Shaping a minibinder against ribosomal protein bL25

The binder covered a mixed surface on the large ribosomal subunit protein bL25 from Thiotrichales: strands bearing valine, tyrosine, histidine and aspartate, an arginine-rich helix, and loops with exposed backbone and acidic side chains.

Target sequence: MANFVLKAEKREDLGTGASRRLRRAGKIPAVIYGGEKEAVSVLLDHDKVLHSTEDKAFFSSEITLDIDGKQEKVIIKALQRHPYKVKLIHADFMRV

Starting design, an 83-residue helical minibinder: ESANERIARRVARYFESDEEREALERFLELAERLKRRLERRGRRRLAREIANLFAAGAIRAADSDDPAQEIRESEERVREVVQ

Folding the sequences together gives this model.
Amino acid sequence: MANFVLKAEKREDLGTGASRRLRRAGKIPAVIYGGEKEAVSVLLDHDKVLHSTEDKAFFSSEITLDIDGKQEKVIIKALQRHPYKVKLIHADFMRV
Amino acid sequence: ESANERIARRVARYFESDEEREALERFLELAERLKRRLERRGRRRLAREIANLFAAGAIRAADSDDPAQEIRESEERVREVVQ
């Protein structure tokens, strides 16, 4: 069984401007929901996520998100890509 | 106040236009209506799925260059749950 681990940081500010700035800084915004917990917004390293997507097992495997030292098990539910650049825009993760 | 209502209130502050906030309000109304219908029918797992899709869609819209489009796409996903 493939084992994916990604580091994430909680973020407080949302918005088009904030999200554009973090993407320019090489990050990707994401949401984590489900598991009878409130949805949270995080950011991840863009290139680490992109590299993980090169293994198609990423889309069918359990992922460990290390969120500021706390681990959550998730699956990826959606991945938004830029329409004409090799760039990820946003990811949805659901707690398992 | 429901969990969806709390998320909507939190997210609305990040929208730049009344059109975007109105789209979010319509999405909230849809999600709440479908969730209540599913709960009345005893379909609690599907009702939770509606709440998850609302939360994900609302937050994704706040981070989007085109929040209204993200909301419309999220509404489609929610409607698919009940079809």
């Amino acid at each position: 069984m493939a084992n994916f681990v990604l580091k994430a940081e909680k973020r407080e500010d949302l918005g088009t401007g904030a999200s554009r700035r973090l993407r320019r800084a090489g990050k990707i915004p994401a949401v984590i929901y489900g598991g009878e917990k409130e949805a949270v917004s995080v950011l991840l390293d863009h290139d680490k996520v992109l590299h993980s997507t090169e293994d198609k097992a990423f889309f069918s495997s359990e992922i460990t998100l290390d969120i500021d030292g706390k681990q959550e098990k998730v699956i990826i539910k959606a991945l938004q890509r830029h329409p004409y650049k090799v760039k990820l825009i946003h990811a949805d993760f659901m707690r398992v | 106040e429901s969990a969806n209502e709390r998320i909507a209130r939190r997210v609305a502050r990040y929208f730049e236009s009344d059109e975007e906030r109105e789209a979010l309000e319509r999405f909230l109304e849809l999600a709440e209506r479908l969730k209540r219908r599913l709960e009345r029918r005893g379909r609690r797992r599907l009702a939770r799925e509606i709440a998850n899709l609302f939360a994900a869609g609302a937050i994704r819209a706040a981070d989007s260059d085109d929040p209204a489009q993200e909301i419309r796409e999220s509404e489609e996903r929610v409607r698919e749950v009940v079809q």

Every structure and outcome described here was computed, and none was measured. The binder's helix 3 ran from target Y33 and V31 toward target S19, and the loop after it met target T16 and R20. Helix 1 lay against the loop around target L14, while helix 4 reached target Q80. Each variant was made by mutating the running best, initially the starting design, and was compared with it.

1. The first variant combined D65->N, in the loop after helix 3, with E70->K in helix 4. D65 had formed a salt bridge with target R20, and E70 a hydrogen bond with target Q80. Predicted binding was reduced. N65 hydrogen-bonded to target T16 and R20, while K70 only grazed target Q80. Neutral hydrogen bonds may have been a poor substitute for the charge pair, though either mutation could have been responsible.

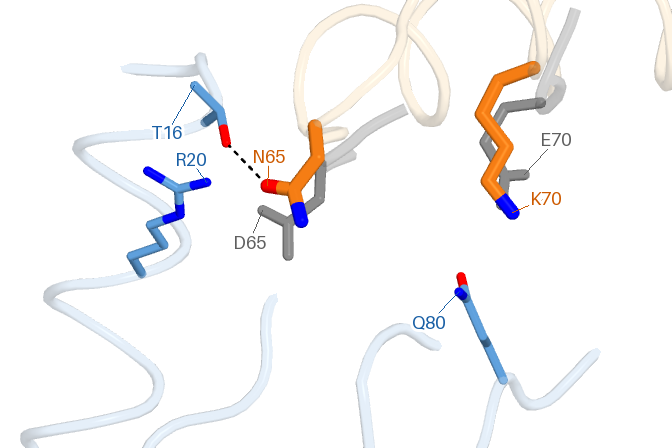
D65->N and E70->K beside target T16, R20 and Q80, with old side chains gray, new ones orange and target residues blue. Only one of the repeated predictions is pictured each time, with dashes for its possible hydrogen bonds; the text goes by what most predictions agree on, which may be fewer bonds.

2. Next came Y14->Q in helix 1 and D63->N in helix 3. Y14 had rested on target D13, L14 and G15 and hydrogen-bonded to the backbone of target E12. D63 had paired with target R11 and contacted target S19 and R23. Predicted binding was essentially unchanged, and the starting design stayed. Q14 touched only target L14, while N63 hydrogen-bonded to target R11, S19, S41 and H90, perhaps compensating for the lost salt bridge.

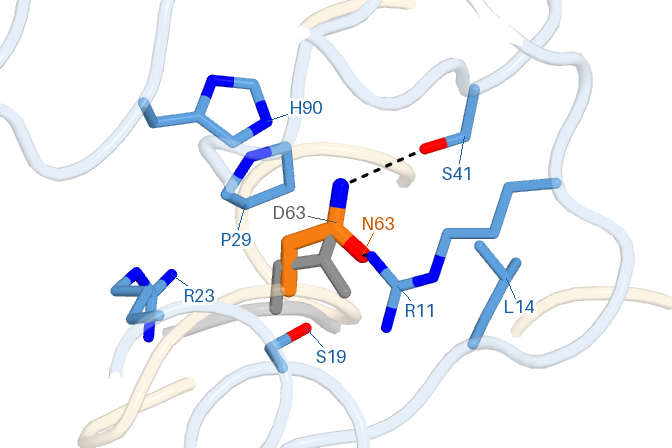
D63->N among target R11, S19, R23, P29, S41 and H90.

3. Y14->F removed the hydroxyl from the tyrosine that bonded to target E12, and D65->I replaced the partner of target R20. This variant ranked worse. F14 kept the ring's packing without the hydrogen bond, and I65 made no lasting contact. Since variant 2 had lost that same hydrogen bond at no net cost, the missing salt bridge seemed the likelier cause.

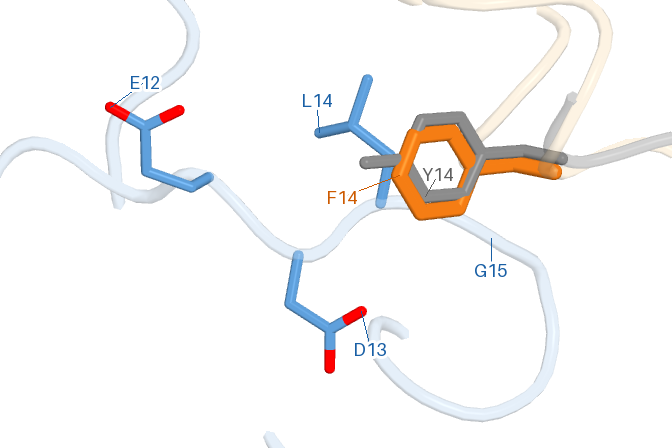
Y14->F against target E12, D13, L14 and G15.

4. Y14->I replaced the ring lying along target D13 to G15, while A56->L enlarged a helix 3 alanine facing target Y33. Predicted affinity was much lower. I14 retained only target L14, and L56 reached target V31, Y33 and D92. Farther along the helix, binder R60 left target H90 and binder A62 lost its backbone bond to target T16, suggesting that leucine had shifted helix 3.

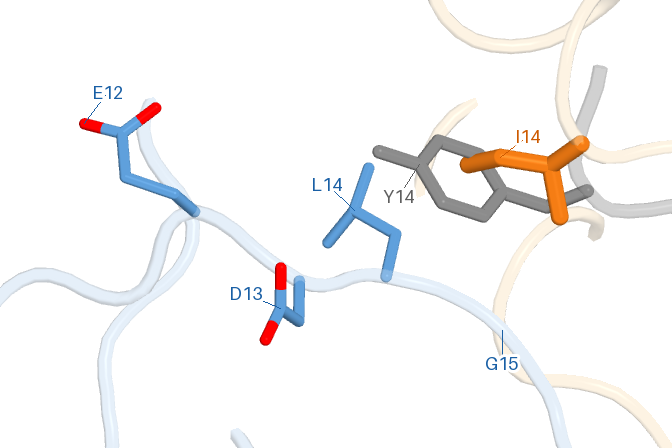
Y14->I beside target E12 through G15.

5. A55->G trimmed a helix 3 residue that had just brushed target A39, and E73->R reversed a helix 4 charge with no regular target partner. Predicted binding improved, making this the running best. Both new residues made only marginal contact, but binder A3 and I59 now touched target E38 and A39, respectively, and binder R10 bonded to the backbone of target E12. Losing the methyl group may have let the helices settle closer, although the charge change could also have contributed.

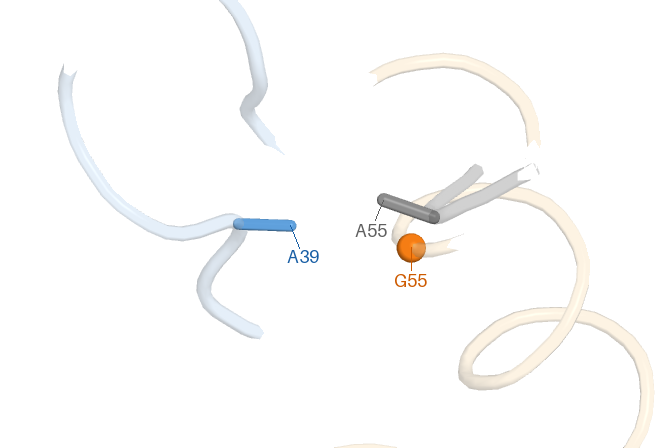
A55->G next to target A39.

6. G55->L added bulk where glycine had skimmed target A39, and S64->T branched a loop residue whose backbone bonded to target T16. The pair ranked far worse. Both positions kept their contacts, and only the packing of binder A3 against target E38 disappeared. The contacts did not explain so large a drop.

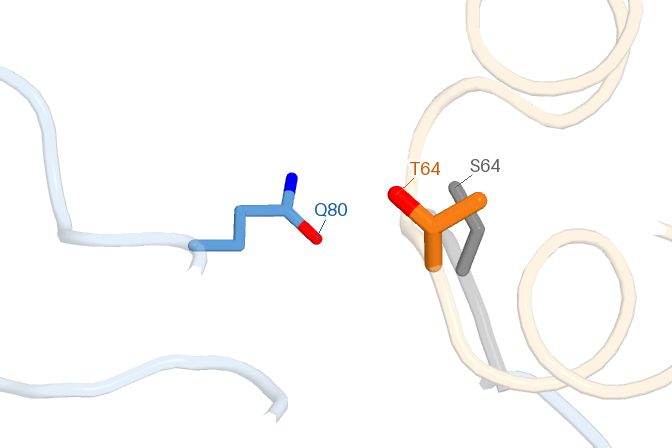
S64->T shown with target Q80.

7. R10->Y and D65->A each replaced a charged residue. R10, in helix 1, had held target E12 by a salt bridge and a bond to its backbone, while D65 had paired with target R20. Predicted binding was sharply reduced. Y10 kept the backbone bond and leaned on target L14, and A65 hardly reached target T16. Added packing elsewhere apparently could not repay the lost charge pairs and the lost hydrogen bonds to target T16 and R23.

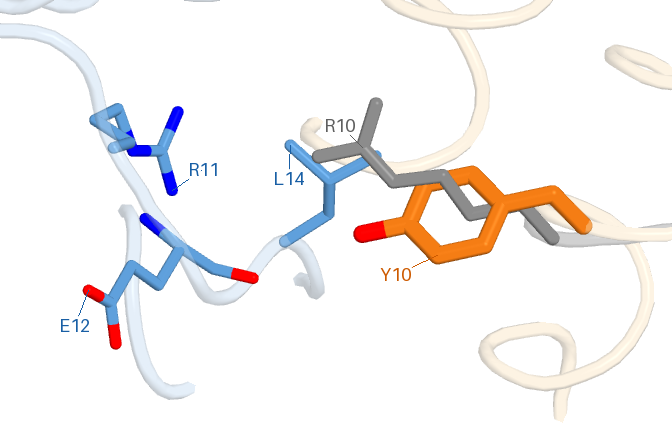
R10->Y near target R11, E12 and L14.

8. N52->F put a ring where helix 3 had met target Y33, and D65->W put another in place of the aspartate opposite target R20. The variant ranked far worse. It could not be placed reliably on the target, so its contacts were unknown. Crowding and loss of the salt bridge were both plausible causes.

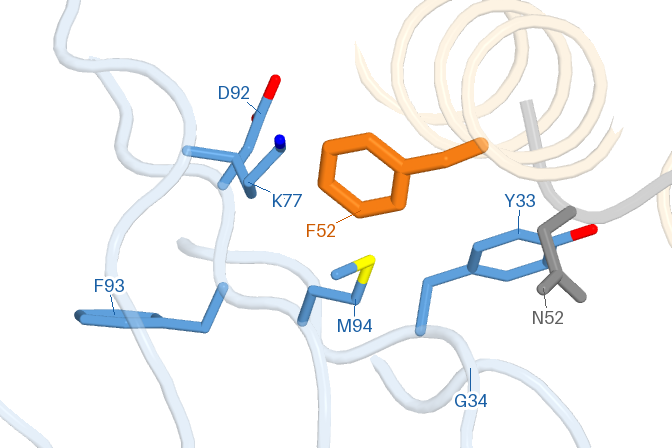
N52->F with target Y33, G34, K77 and D92 through M94.

9. I7->W enlarged a helix 1 residue in faint contact with target A39, and A56->R lengthened the alanine resting on target V31 and Y33. Predicted affinity was far lower. Yet W7 packed against target L14 and A39, and R56 bonded to target Y33 and paired with target D92. As in variant 4, binder A62 lost its bond to target T16, so bulk at position 56 may again have unseated the helix.

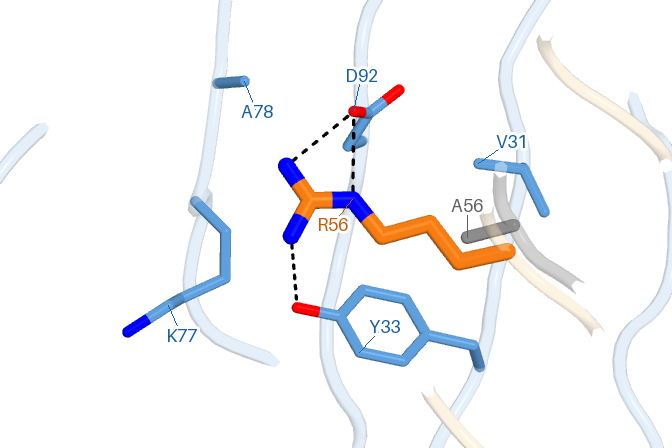
A56->R among target V31, Y33, K77, A78 and D92.

10. This variant joined Y14->L, L53->W and D63->Y. Y14 had covered the loop around target L14, L53 in helix 3 had lacked a consistent partner, and D63 had engaged target R11, S19 and R23. Predicted binding was greatly reduced, and no dependable arrangement of the complex emerged. The polar site that accepted asparagine at position 63 may have had no room for tyrosine, but the other mutations clouded that reading.

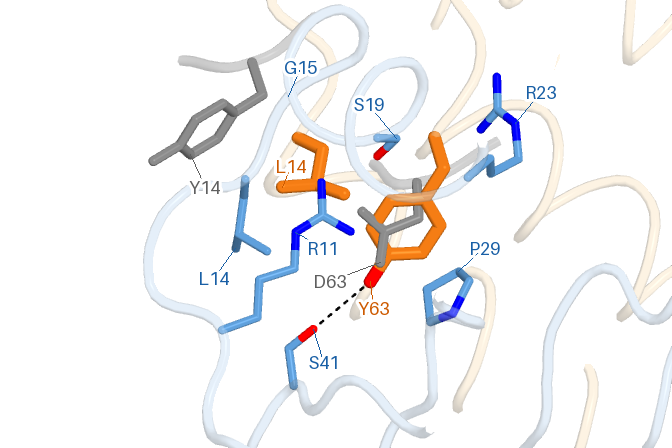
D63->Y and Y14->L with target R11, L14, G15, S19 and R23.

11. S64->A removed a hydroxyl from the loop residue bonded to target T16, and R77->E reversed a helix 4 charge paired with target D92. The result ranked better and became the running best. A64 kept the hydrogen bond, which ran through the backbone and needed no hydroxyl, while E77 had no persistent target contact. With a salt bridge lost and nothing gained, the contacts left the improvement unexplained.

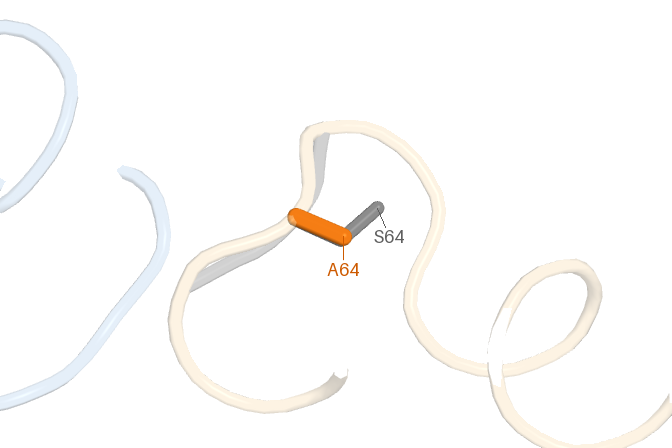
S64->A, with no target residue close enough to be drawn.

12. R6->K altered the helix 1 partner of target E38. Alongside it, R60->L replaced the helix 3 arginine that lay against target H90 and formed a salt bridge with target D92. Predicted affinity was much lower, and the binder's placement became uncertain. Lysine preserved a positive charge whereas leucine did not, making position 60 the stronger suspect.

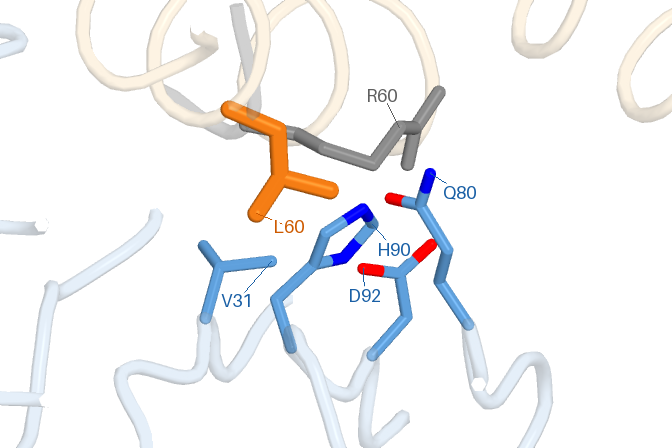
R60->L facing target V31, Q80, H90 and D92.

13. Y14->A, R48->Q and E80->A came together. Y14 had spanned target E12 to G15, R48 in helix 3 had paired with target E36, and E80 in helix 4 had made no sustained contact. Predicted binding improved, and all three passed into the running best. A14 still touched target L14, and Q48 target E36. Binder I7, R10 and N52 gained packing on target A39, L14 and G34, respectively, so the smaller side chains may have allowed a closer fit.

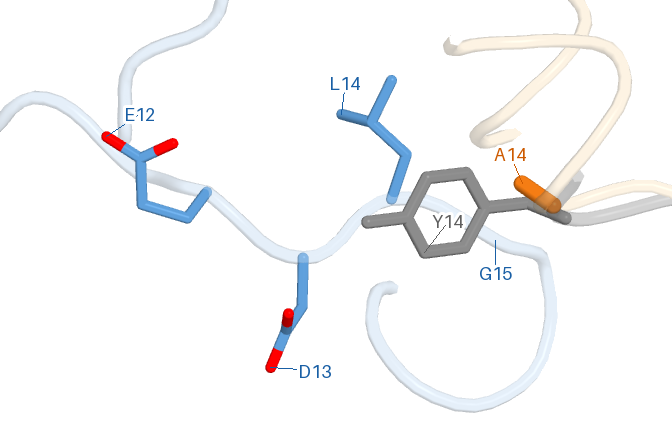
Y14->A alongside target E12, D13, L14 and G15.

14. R10->D, G55->S and A62->Q were tried next. R10 had bonded to the backbone of target R11 and E12, and G55 had grazed target A39. A62, late in helix 3, had touched target L14 and shared backbone hydrogen bonds with target G15 and T16. The variant ranked far worse. D10 kept only packing on target L14, S55 added nothing, and Q62 lost the bond to target T16. Aspartate was probably too short, and wrongly charged, to replace arginine, and glutamine may have been too large.

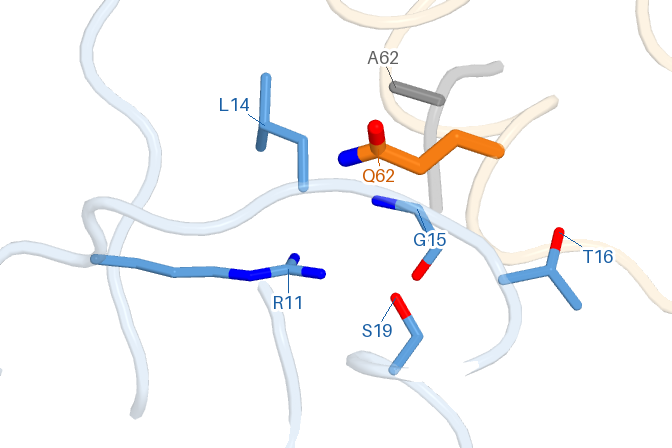
A62->Q beside target R11, L14, G15, T16 and S19.

15. A62->K placed a positive charge where alanine had nestled against target L14 to T16, and D65->Y replaced the acid paired with target R20. Predicted binding was strongly reduced. K62 lost the backbone bonds and sat near target R11, Y65 found no stable partner, and binder A64 let go of target T16. Repulsion between lysine and arginine likely compounded the loss of the salt bridge.

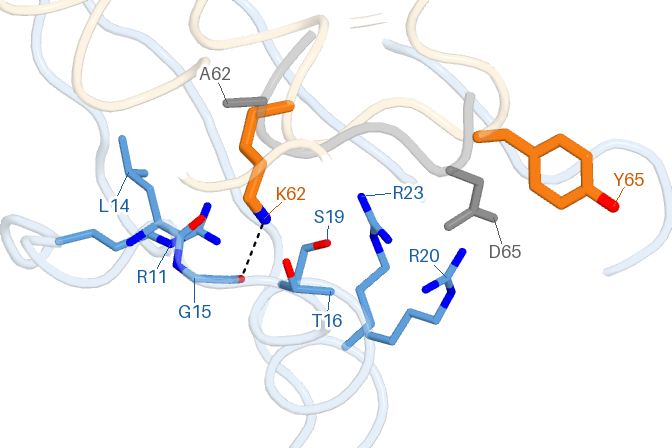
A62->K and D65->Y near target R11, L14, G15, T16 and R20.

16. R6->N and R60->S substituted short, neutral side chains for the arginines paired with target E38 and D92, respectively. This combination ranked far worse, with no trustworthy model of the complex. Together with variant 12, it suggested that neither a greasy nor a small polar residue could stand in for R60, although position 6 had changed both times.

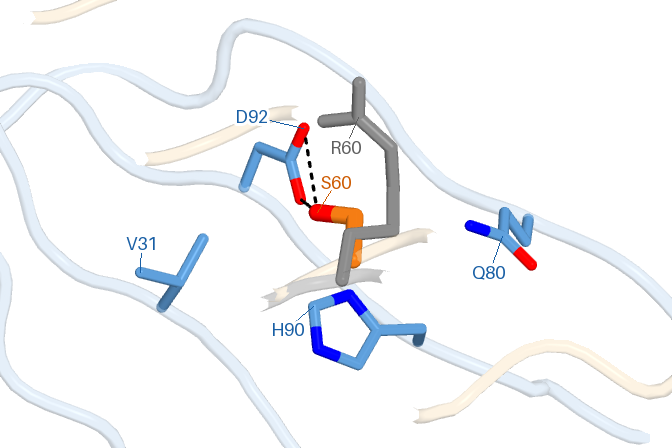
R60->S opposite target V31, Q80, H90 and D92.

17. A56->Q extended the alanine against target Y33, and D65->N neutralized the partner of target R20. Predicted affinity was far lower, and the binding geometry was too uncertain to read. D65->N had accompanied a smaller setback in variant 1, on a different background, which hinted that bulk at position 56 added to the damage.

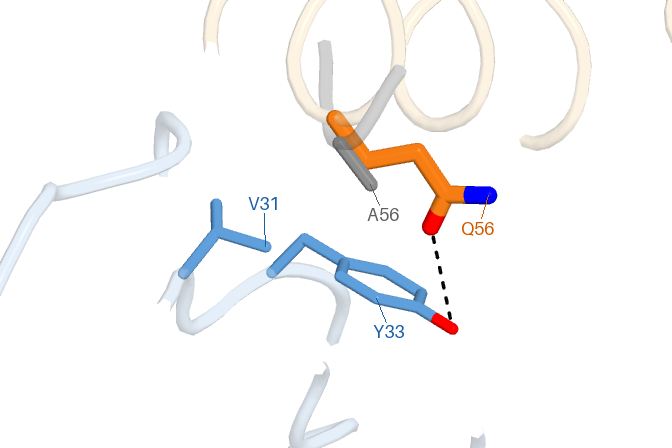
A56->Q by target V31 and Y33.

Variant 13 was the overall best and ranked far better than the start, with a confidently predicted interface. It carried Y14->A, R48->Q, A55->G, S64->A, E73->R, R77->E and E80->A.

Final sequence: ESANERIARRVARAFESDEEREALERFLELAERLKRRLERRGRRRLAQEIANLFGAGAIRAADADDPAQEIRRSEEEVRAVVQ

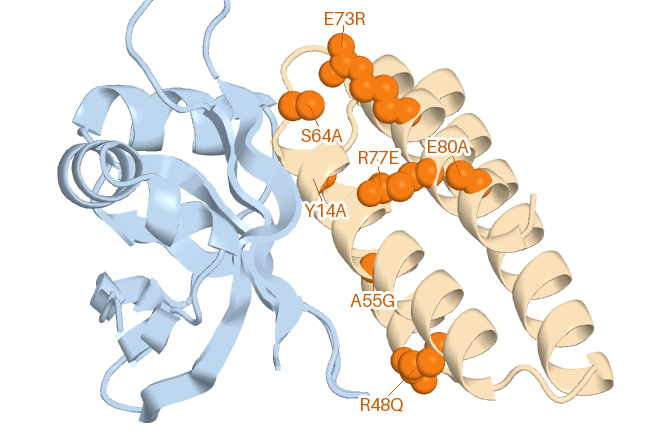
The whole final complex, with the target pale blue, the binder pale orange and side chains that differ from the start as orange spheres.

The predictions favored a binder whose helix 3 lay close to the target, though mutations always came in groups and each positional preference remained an inference. Binder N52 and A56 covered target Y33, and binder I59 supplied hydrophobic packing on target V31 and A39 to S41. Small residues suited the closest approaches: glycine at binder position 55 and alanine at 56, 62 and 64, where the last two bonded through their backbones to the target around G15 and T16. Alanine also sufficed at binder position 14.

Around this core, the predictions favored arginine at binder positions 6, 10 and 60, reaching target E38, the backbone of target R11 and E12, and target D92, respectively. They favored aspartate at binder positions 63 and 65, facing target R11 and R20, with asparagine apparently tolerated at 63. The changes to avoid were larger residues at 55, 56 or 62, a positive charge near target R11, and loss of binder R10, R60 or D65. New side-chain contacts did not raise predicted affinity when they came at the expense of the backbone bonds to target T16.